Designing a minibinder against MoaC

Our target was the bacterial cyclic pyranopterin monophosphate synthase MoaC.

Target sequence: MNELTHVTDEGDLSMVDISSKSITQRKAIAKGSIFLKESTIDLIEKALVKKGDVFTVSKIAGIMATKKTADVIPLCHPISISHADIALELDRSQKLIKCTATVSTTGKTGVEIEALYAVQVTLLTIYDMCKAHDQSMIMTDITLSLKSGGSKSNLSK

Starting binder sequence: DDEDDEDLSEEEKEEKARYEANLALVRNTLEIYRSTDGEGEELAAKMSEDDLKSLAKIFVAYQDPSGKIDYQAIDDAELTPPQRELLALFRQAN

All structures and binding effects here are computed estimates that only experiments could confirm.

We began with E14V/Q92E, and upon these swaps the complex was predicted to form about as readily as before. In the binder's fourth helix, Gln92 had rested on the target's Ile63 and hydrogen-bonded to the Ala84 backbone. Glu92 exchanged that bond for a salt bridge to the target's Lys67, while the binder's Asp37 shifted its own bridge from Lys67 to Lys68. Val14 found no steady partner. This looked like an even trade, and the starting design remained the current lead.

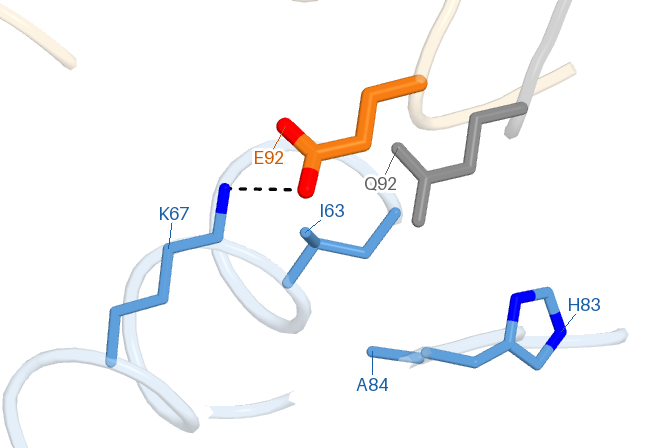
Q92E is shown near the target's Ile63, Lys67, His83 and Ala84, with the old side chain gray, the new one orange and target residues blue. Here and below, any dashes link polar atoms that lie close in one sampled model; some don't hold up in repeat predictions, and the text doesn't count them.

The I32V mutant was predicted to bind about as tightly as the current lead. Ile32, in the binder's first helix, lay against the target's Ala61 and Met64. Valine, one carbon shorter, kept Ala61 but no longer reached Met64. The smaller hydrophobic side chain seemed tolerable, but it was not adopted.

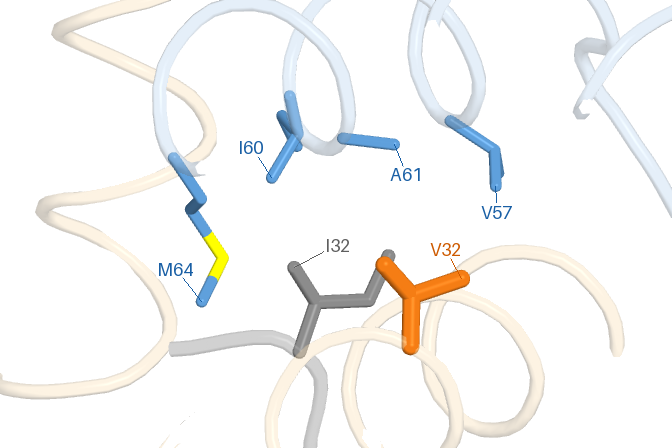
I32V is shown with the target's Val57, Ile60, Ala61 and Met64.

As a result of T36I/E39I/K68P, predicted affinity was lost. The binder's Thr36 had sat against the target's Met64 and Lys68, with a backbone hydrogen bond to that lysine. The binder's Glu39 had no steady partner, and its own Lys68 only grazed the target's Leu48. The mutant could not be placed reliably, so we could not tell whether the interface swap or the other two did the harm.

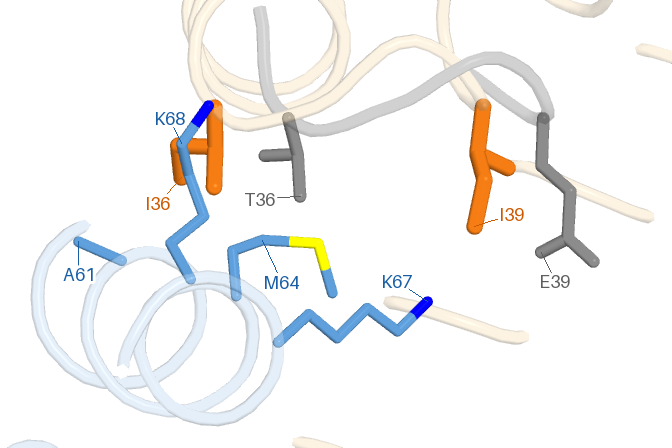
T36I and E39I are laid onto the earlier design's pose, with the target's Ala61, Met64, Lys67 and Lys68.

Upon L25K/P65Y/G67L, the complex was expected to form less readily. The binder's Leu25, in the first helix, had brushed the target's Asp53, Thr56 and Val57, while its loop residues Pro65 and Gly67 just reached the target's Val49. No dependable binding arrangement emerged. Proline and glycine often set a loop's shape, so replacing both may have mattered as much as the new charge.

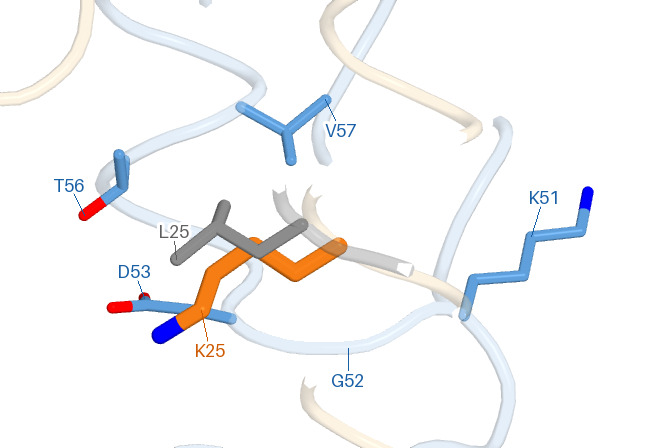
L25K is shown with the target's Lys51, Gly52, Asp53, Thr56 and Val57.

The A21Y/A24N mutant was predicted to bind more tightly than the current lead. Ala21, in the binder's first helix, had touched Lys50 and Lys51 in a target loop. Tyr21 lay against Gly52 and Asp53 instead and hydrogen-bonded to the Asp53 backbone. Glycine leaves the backbone exposed, which suits a flat ring with a polar tip. Asn24 had no steady contact here, making tyrosine the likelier contributor, though neither was tested alone. Both swaps were carried forward.

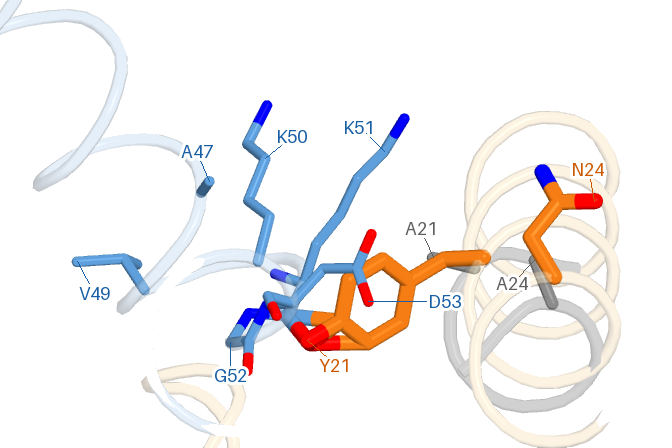
A21Y and A24N are shown with the target's Ala47 and Val49 through Asp53.

As a result of E14R/Y33F/A93D, modelled affinity was neither gained nor lost. The binder's Phe33 rested on the target's Met64 as tyrosine had, suggesting that the hydroxyl was dispensable, and Arg14 stayed clear of the target. In the fourth helix, Asp93 gave up alanine's contact with the target's Ile60 and its backbone hydrogen bond to Lys59, only skimming Asp85. The contacts did not explain why this cost so little. We kept the current lead.

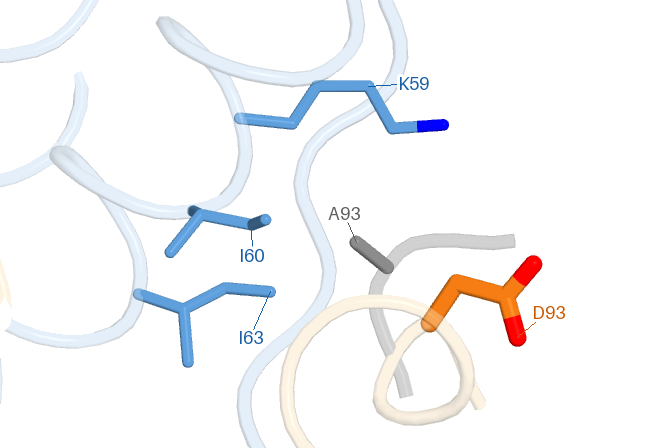
A93D is shown with the target's Lys59, Ile60 and Ile63.

Upon T36I/F90E/A93P, the complex was predicted to form far less readily, and the mutant had no trustworthy position on the target. The binder's Phe90 had covered the target's Thr56 and Ile60, so glutamate put a charge where a hydrophobic ring had been. Proline at 93 could have distorted the helix end that met the target's Lys59, and Thr36 was again taken from its place by Met64. Any of these could have contributed.

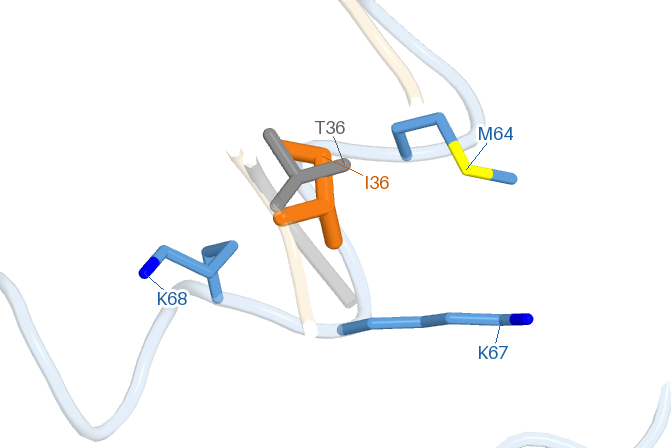
T36I is laid onto the earlier design's pose, with the target's Met64, Lys67 and Lys68.

The L25N mutant was predicted to bind far more tightly than the current lead. The binder's Leu25 had by now settled against the target's Asp53 and Thr56. Asn25 lay on Gly52 and Asp53 and hydrogen-bonded to the Asp53 backbone, which leucine's side chain cannot do. Because this swap came alone, we could credit it directly, and the likely reason was that a compact amide satisfied exposed backbone in the loop. It became the current lead.

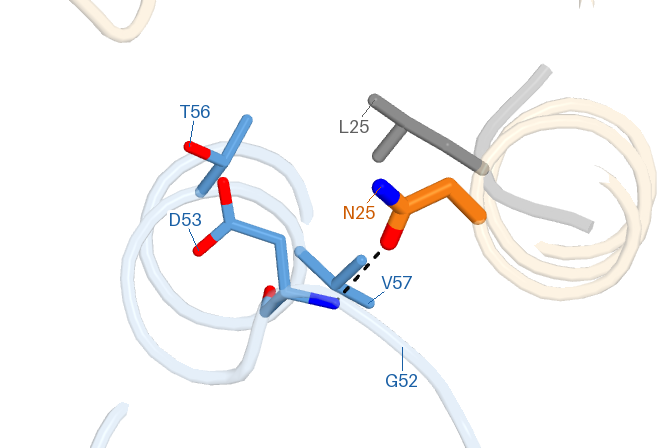
L25N is shown with the target's Gly52, Asp53, Thr56 and Val57.

As a result of R27K/T29V, predicted affinity was gained. Both swaps were in the binder's first helix, where neither arginine nor lysine at 27 held a target contact. Val29 sat on the target's Ile60 as threonine had, but with a methyl replacing the hydroxyl, and the binder's Ile32 now reached Ile60 too. A more hydrophobic cover for that isoleucine was a plausible explanation, although the swaps were not separated. We carried both forward.

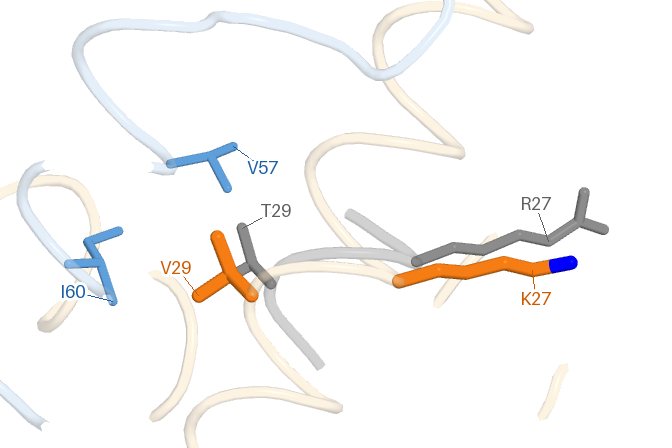
T29V and R27K are shown with the target's Val57 and Ile60.

Upon E15A/A17E/L89I, the complex was expected to form about as readily. Binder positions 15 and 17 made no steady target contact. Ile89 settled onto the target's Ile60, which leucine had only grazed, and the binder's Tyr33 joined it. However, the binder's Asn24, Gln92 and Ala93 stopped packing against the target's Lys51, Ile63 and Lys59, respectively. Gains and losses may have cancelled, and the current lead stayed.

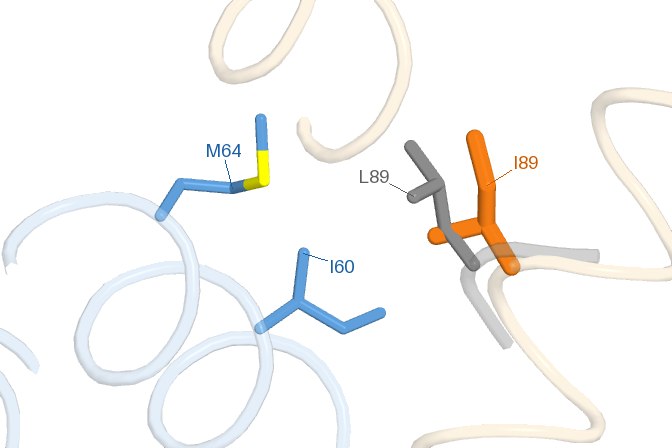
L89I is shown with the target's Ile60 and Met64.

The Y21E/L89E/F90L mutant was predicted to bind far less tightly than the current lead. The binder's Tyr21 had spread across the target's Ala47, Val49, Gly52 and Asp53, while Phe90 rested on Thr56. Both rings were now gone, and glutamates were introduced where they could face the acidic Asp53 and the hydrophobic Ile60 and Met64. These were plausible mismatches, but with no reliable model of the complex we could not rank them.

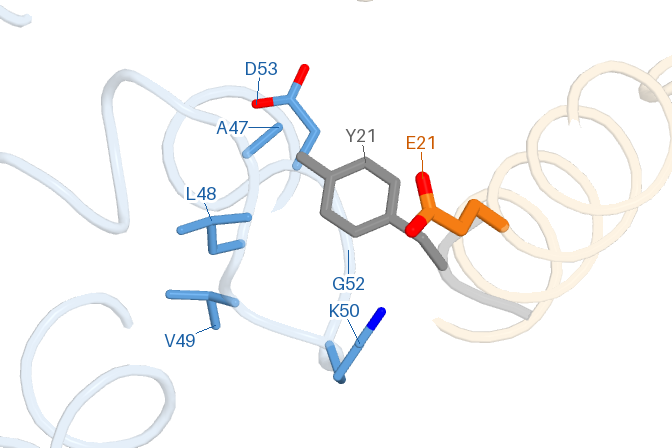
Y21E is shown with the target's Ala47, Leu48, Val49, Lys50, Gly52 and Asp53.

As a result of E39S, computed affinity was lost. This position, in the binder's second helix, had no steady target contact with either side chain. Elsewhere, the binder's Tyr21, Asn24 and Ile32 slipped off the target's Val49, Lys51 and Ile60, while Asn28 and Thr36 picked up Val57 and Lys67. The effect seemed indirect, perhaps through helix stability or overall charge, and we retained glutamate.

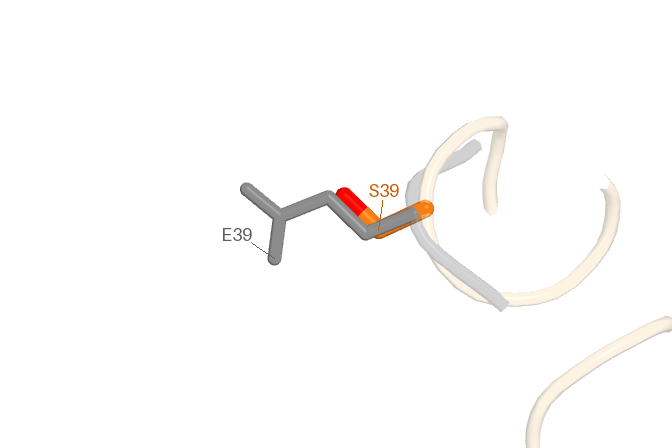
E39S is shown with no target residue close enough to be drawn.

Upon Y21A/N25L, the complex was predicted to form far less readily. These swaps restored the binder's starting residues at both positions. Ala21 barely reached the target loop, Leu25 returned to the target's Asp53 and Thr56, and both hydrogen bonds to the Asp53 backbone disappeared. Together with the earlier gains, this supported the idea that the tyrosine and asparagine anchored the first helix to the loop.

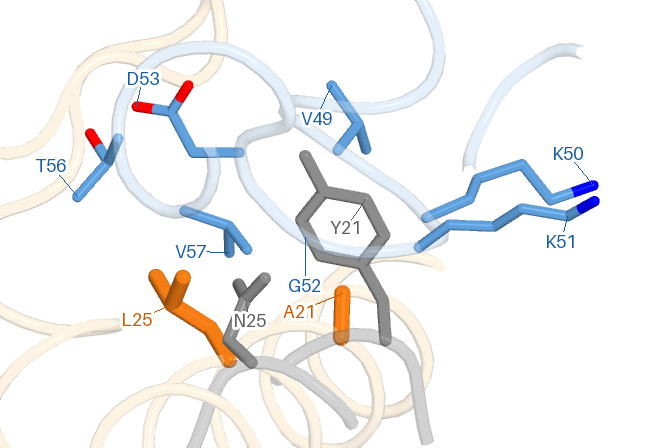
Y21A and N25L are shown with the target's Val49 through Asp53, Thr56 and Val57.

The T36F/A93Q mutant was expected to bind far less tightly than the current lead. The binder's Phe36 kept the target's Met64 but lost Lys68. Gln93 kept the target's Ile60 but lost both the packing and the backbone hydrogen bond with Lys59. Its binder neighbours Gln92 and Asn94 also let go of the target's Ile63 and Thr56. Larger side chains may have disturbed the fit at either site or both.

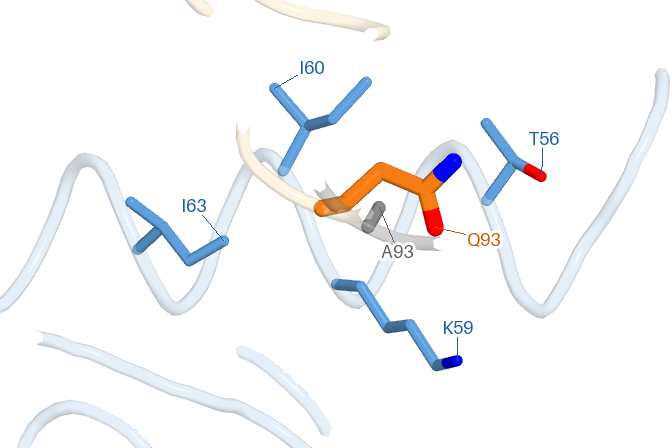
A93Q is shown with the target's Thr56, Lys59, Ile60 and Ile63.

As a result of S35L/L89F/A93S, much predicted affinity was lost. Yet the binder's Ser93 preserved alanine's contacts with the target's Lys59 and Ile60. Like the residues they replaced, Leu35 only skimmed the target's Lys68, and Phe89 only skimmed Ile60 and Met64. The contacts did not account for so large a drop, and the current lead stood.

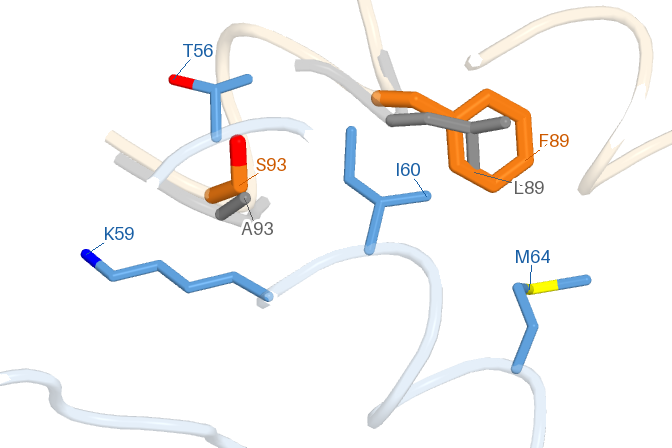
A93S and L89F are shown with the target's Thr56, Lys59, Ile60 and Met64.

Upon Y21T/A93R, the complex was predicted to form far less readily, and its arrangement was uncertain. Threonine was probably too short to span the target loop as the binder's Tyr21 had, and arginine at 93 would have brought a long, positive side chain toward the target's Lys59. With both contact regions altered together, neither swap could be singled out.

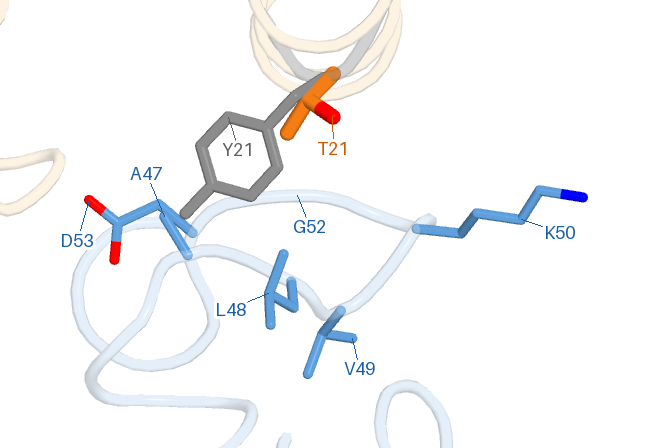
Y21T is laid onto the earlier design's pose, with the target's Ala47 through Lys50, Gly52 and Asp53.

The E15A/L89I/Q92S mutant was predicted to bind more tightly than the current lead. The binder's Ile89 and Tyr33 again closed onto the target's Ile60, and Thr36 gained Lys67. Ala15 stayed off the target, Ser92 gave up glutamine's contact with the target's Ile63, and Ala93 packed less against Lys59. Recall that E15A/L89I had brought no predicted gain alongside A17E. Either Ser92 helped or Glu17 had masked a benefit, and the contacts could not settle which. All three swaps were carried forward.

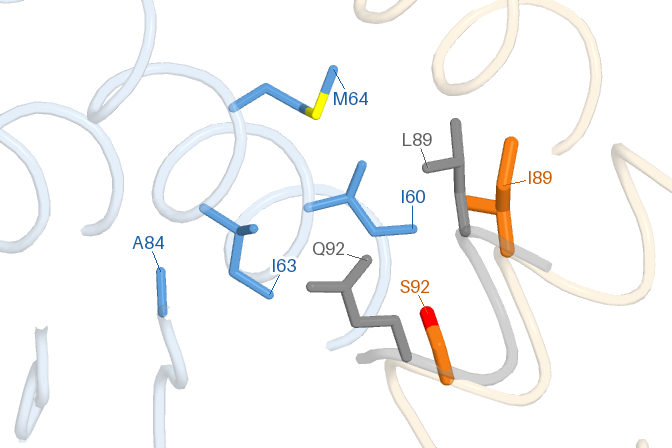
L89I and Q92S are shown with the target's Ile60, Ile63, Met64 and Ala84.

As a result of E20K/Q63F, modelled affinity was lost. In a binder loop, Phe63 rested on the target's Ala47, which glutamine had only brushed. In the first helix, Lys20 lost glutamate's faint contact with the target's Lys50. Reversing the charge near that lysine may have outweighed the added packing, though phenylalanine could also have been unfavorable. Neither swap was kept.

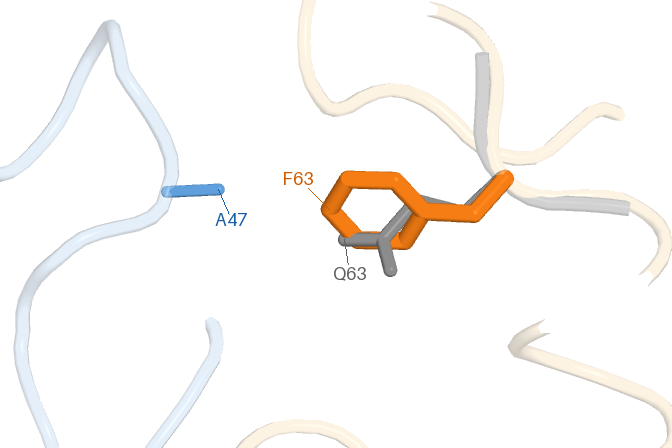
Q63F is shown with the target's Ala47.

The best design overall therefore carried E15A/A21Y/A24N/L25N/R27K/T29V/L89I/Q92S. It was predicted to bind far more tightly than the starting design, with a confidently modelled interface.

Final binder sequence: DDEDDEDLSEEEKEAKARYEYNLNNVKNVLEIYRSTDGEGEELAAKMSEDDLKSLAKIFVAYQDPSGKIDYQAIDDAELTPPQRELLAIFRSAN

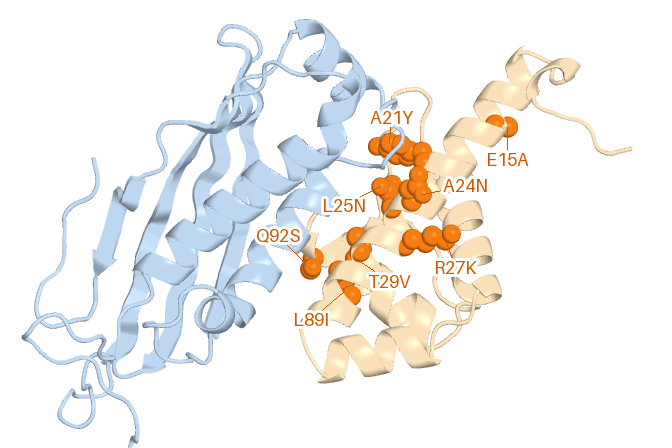
The whole final complex is shown with the target pale blue, the binder pale orange and side chains that differ from the start as orange spheres.

So what did this target want? Along its loop from Ala47 to Asp53, the predictions favored a broad aromatic ring at binder position 21 and a compact amide at 25 that could hydrogen-bond to the Asp53 backbone. Asn25 had the clearest support. In the final model, the binder's Asn24 and Asn28 also bonded to the backbone of the target's Lys50 and Lys51.

On the target helix bearing Ile60, Ala61 and Met64, the predictions favored hydrophobic cover from the binder's Val29, Ile32, Tyr33 and Ile89, with valine tolerated at 32 and phenylalanine apparently so at 33. Toward one end, the binder's Thr36 and Asp37 met the target's Lys67, the aspartate through a salt bridge. Toward the other, the binder's Phe90 and Asn94 held the target's Thr56, and Ala93 fitted against Lys59 and Ile60.

The predictions argued against removing the ring at binder position 21, restoring leucine at 25, enlarging 36, putting glutamate at 89 or 90, or placing proline or long side chains at 93, although most of these warnings came from combined swaps. They also favored keeping the binder's Glu39, which affected predicted binding without any steady contact with the target.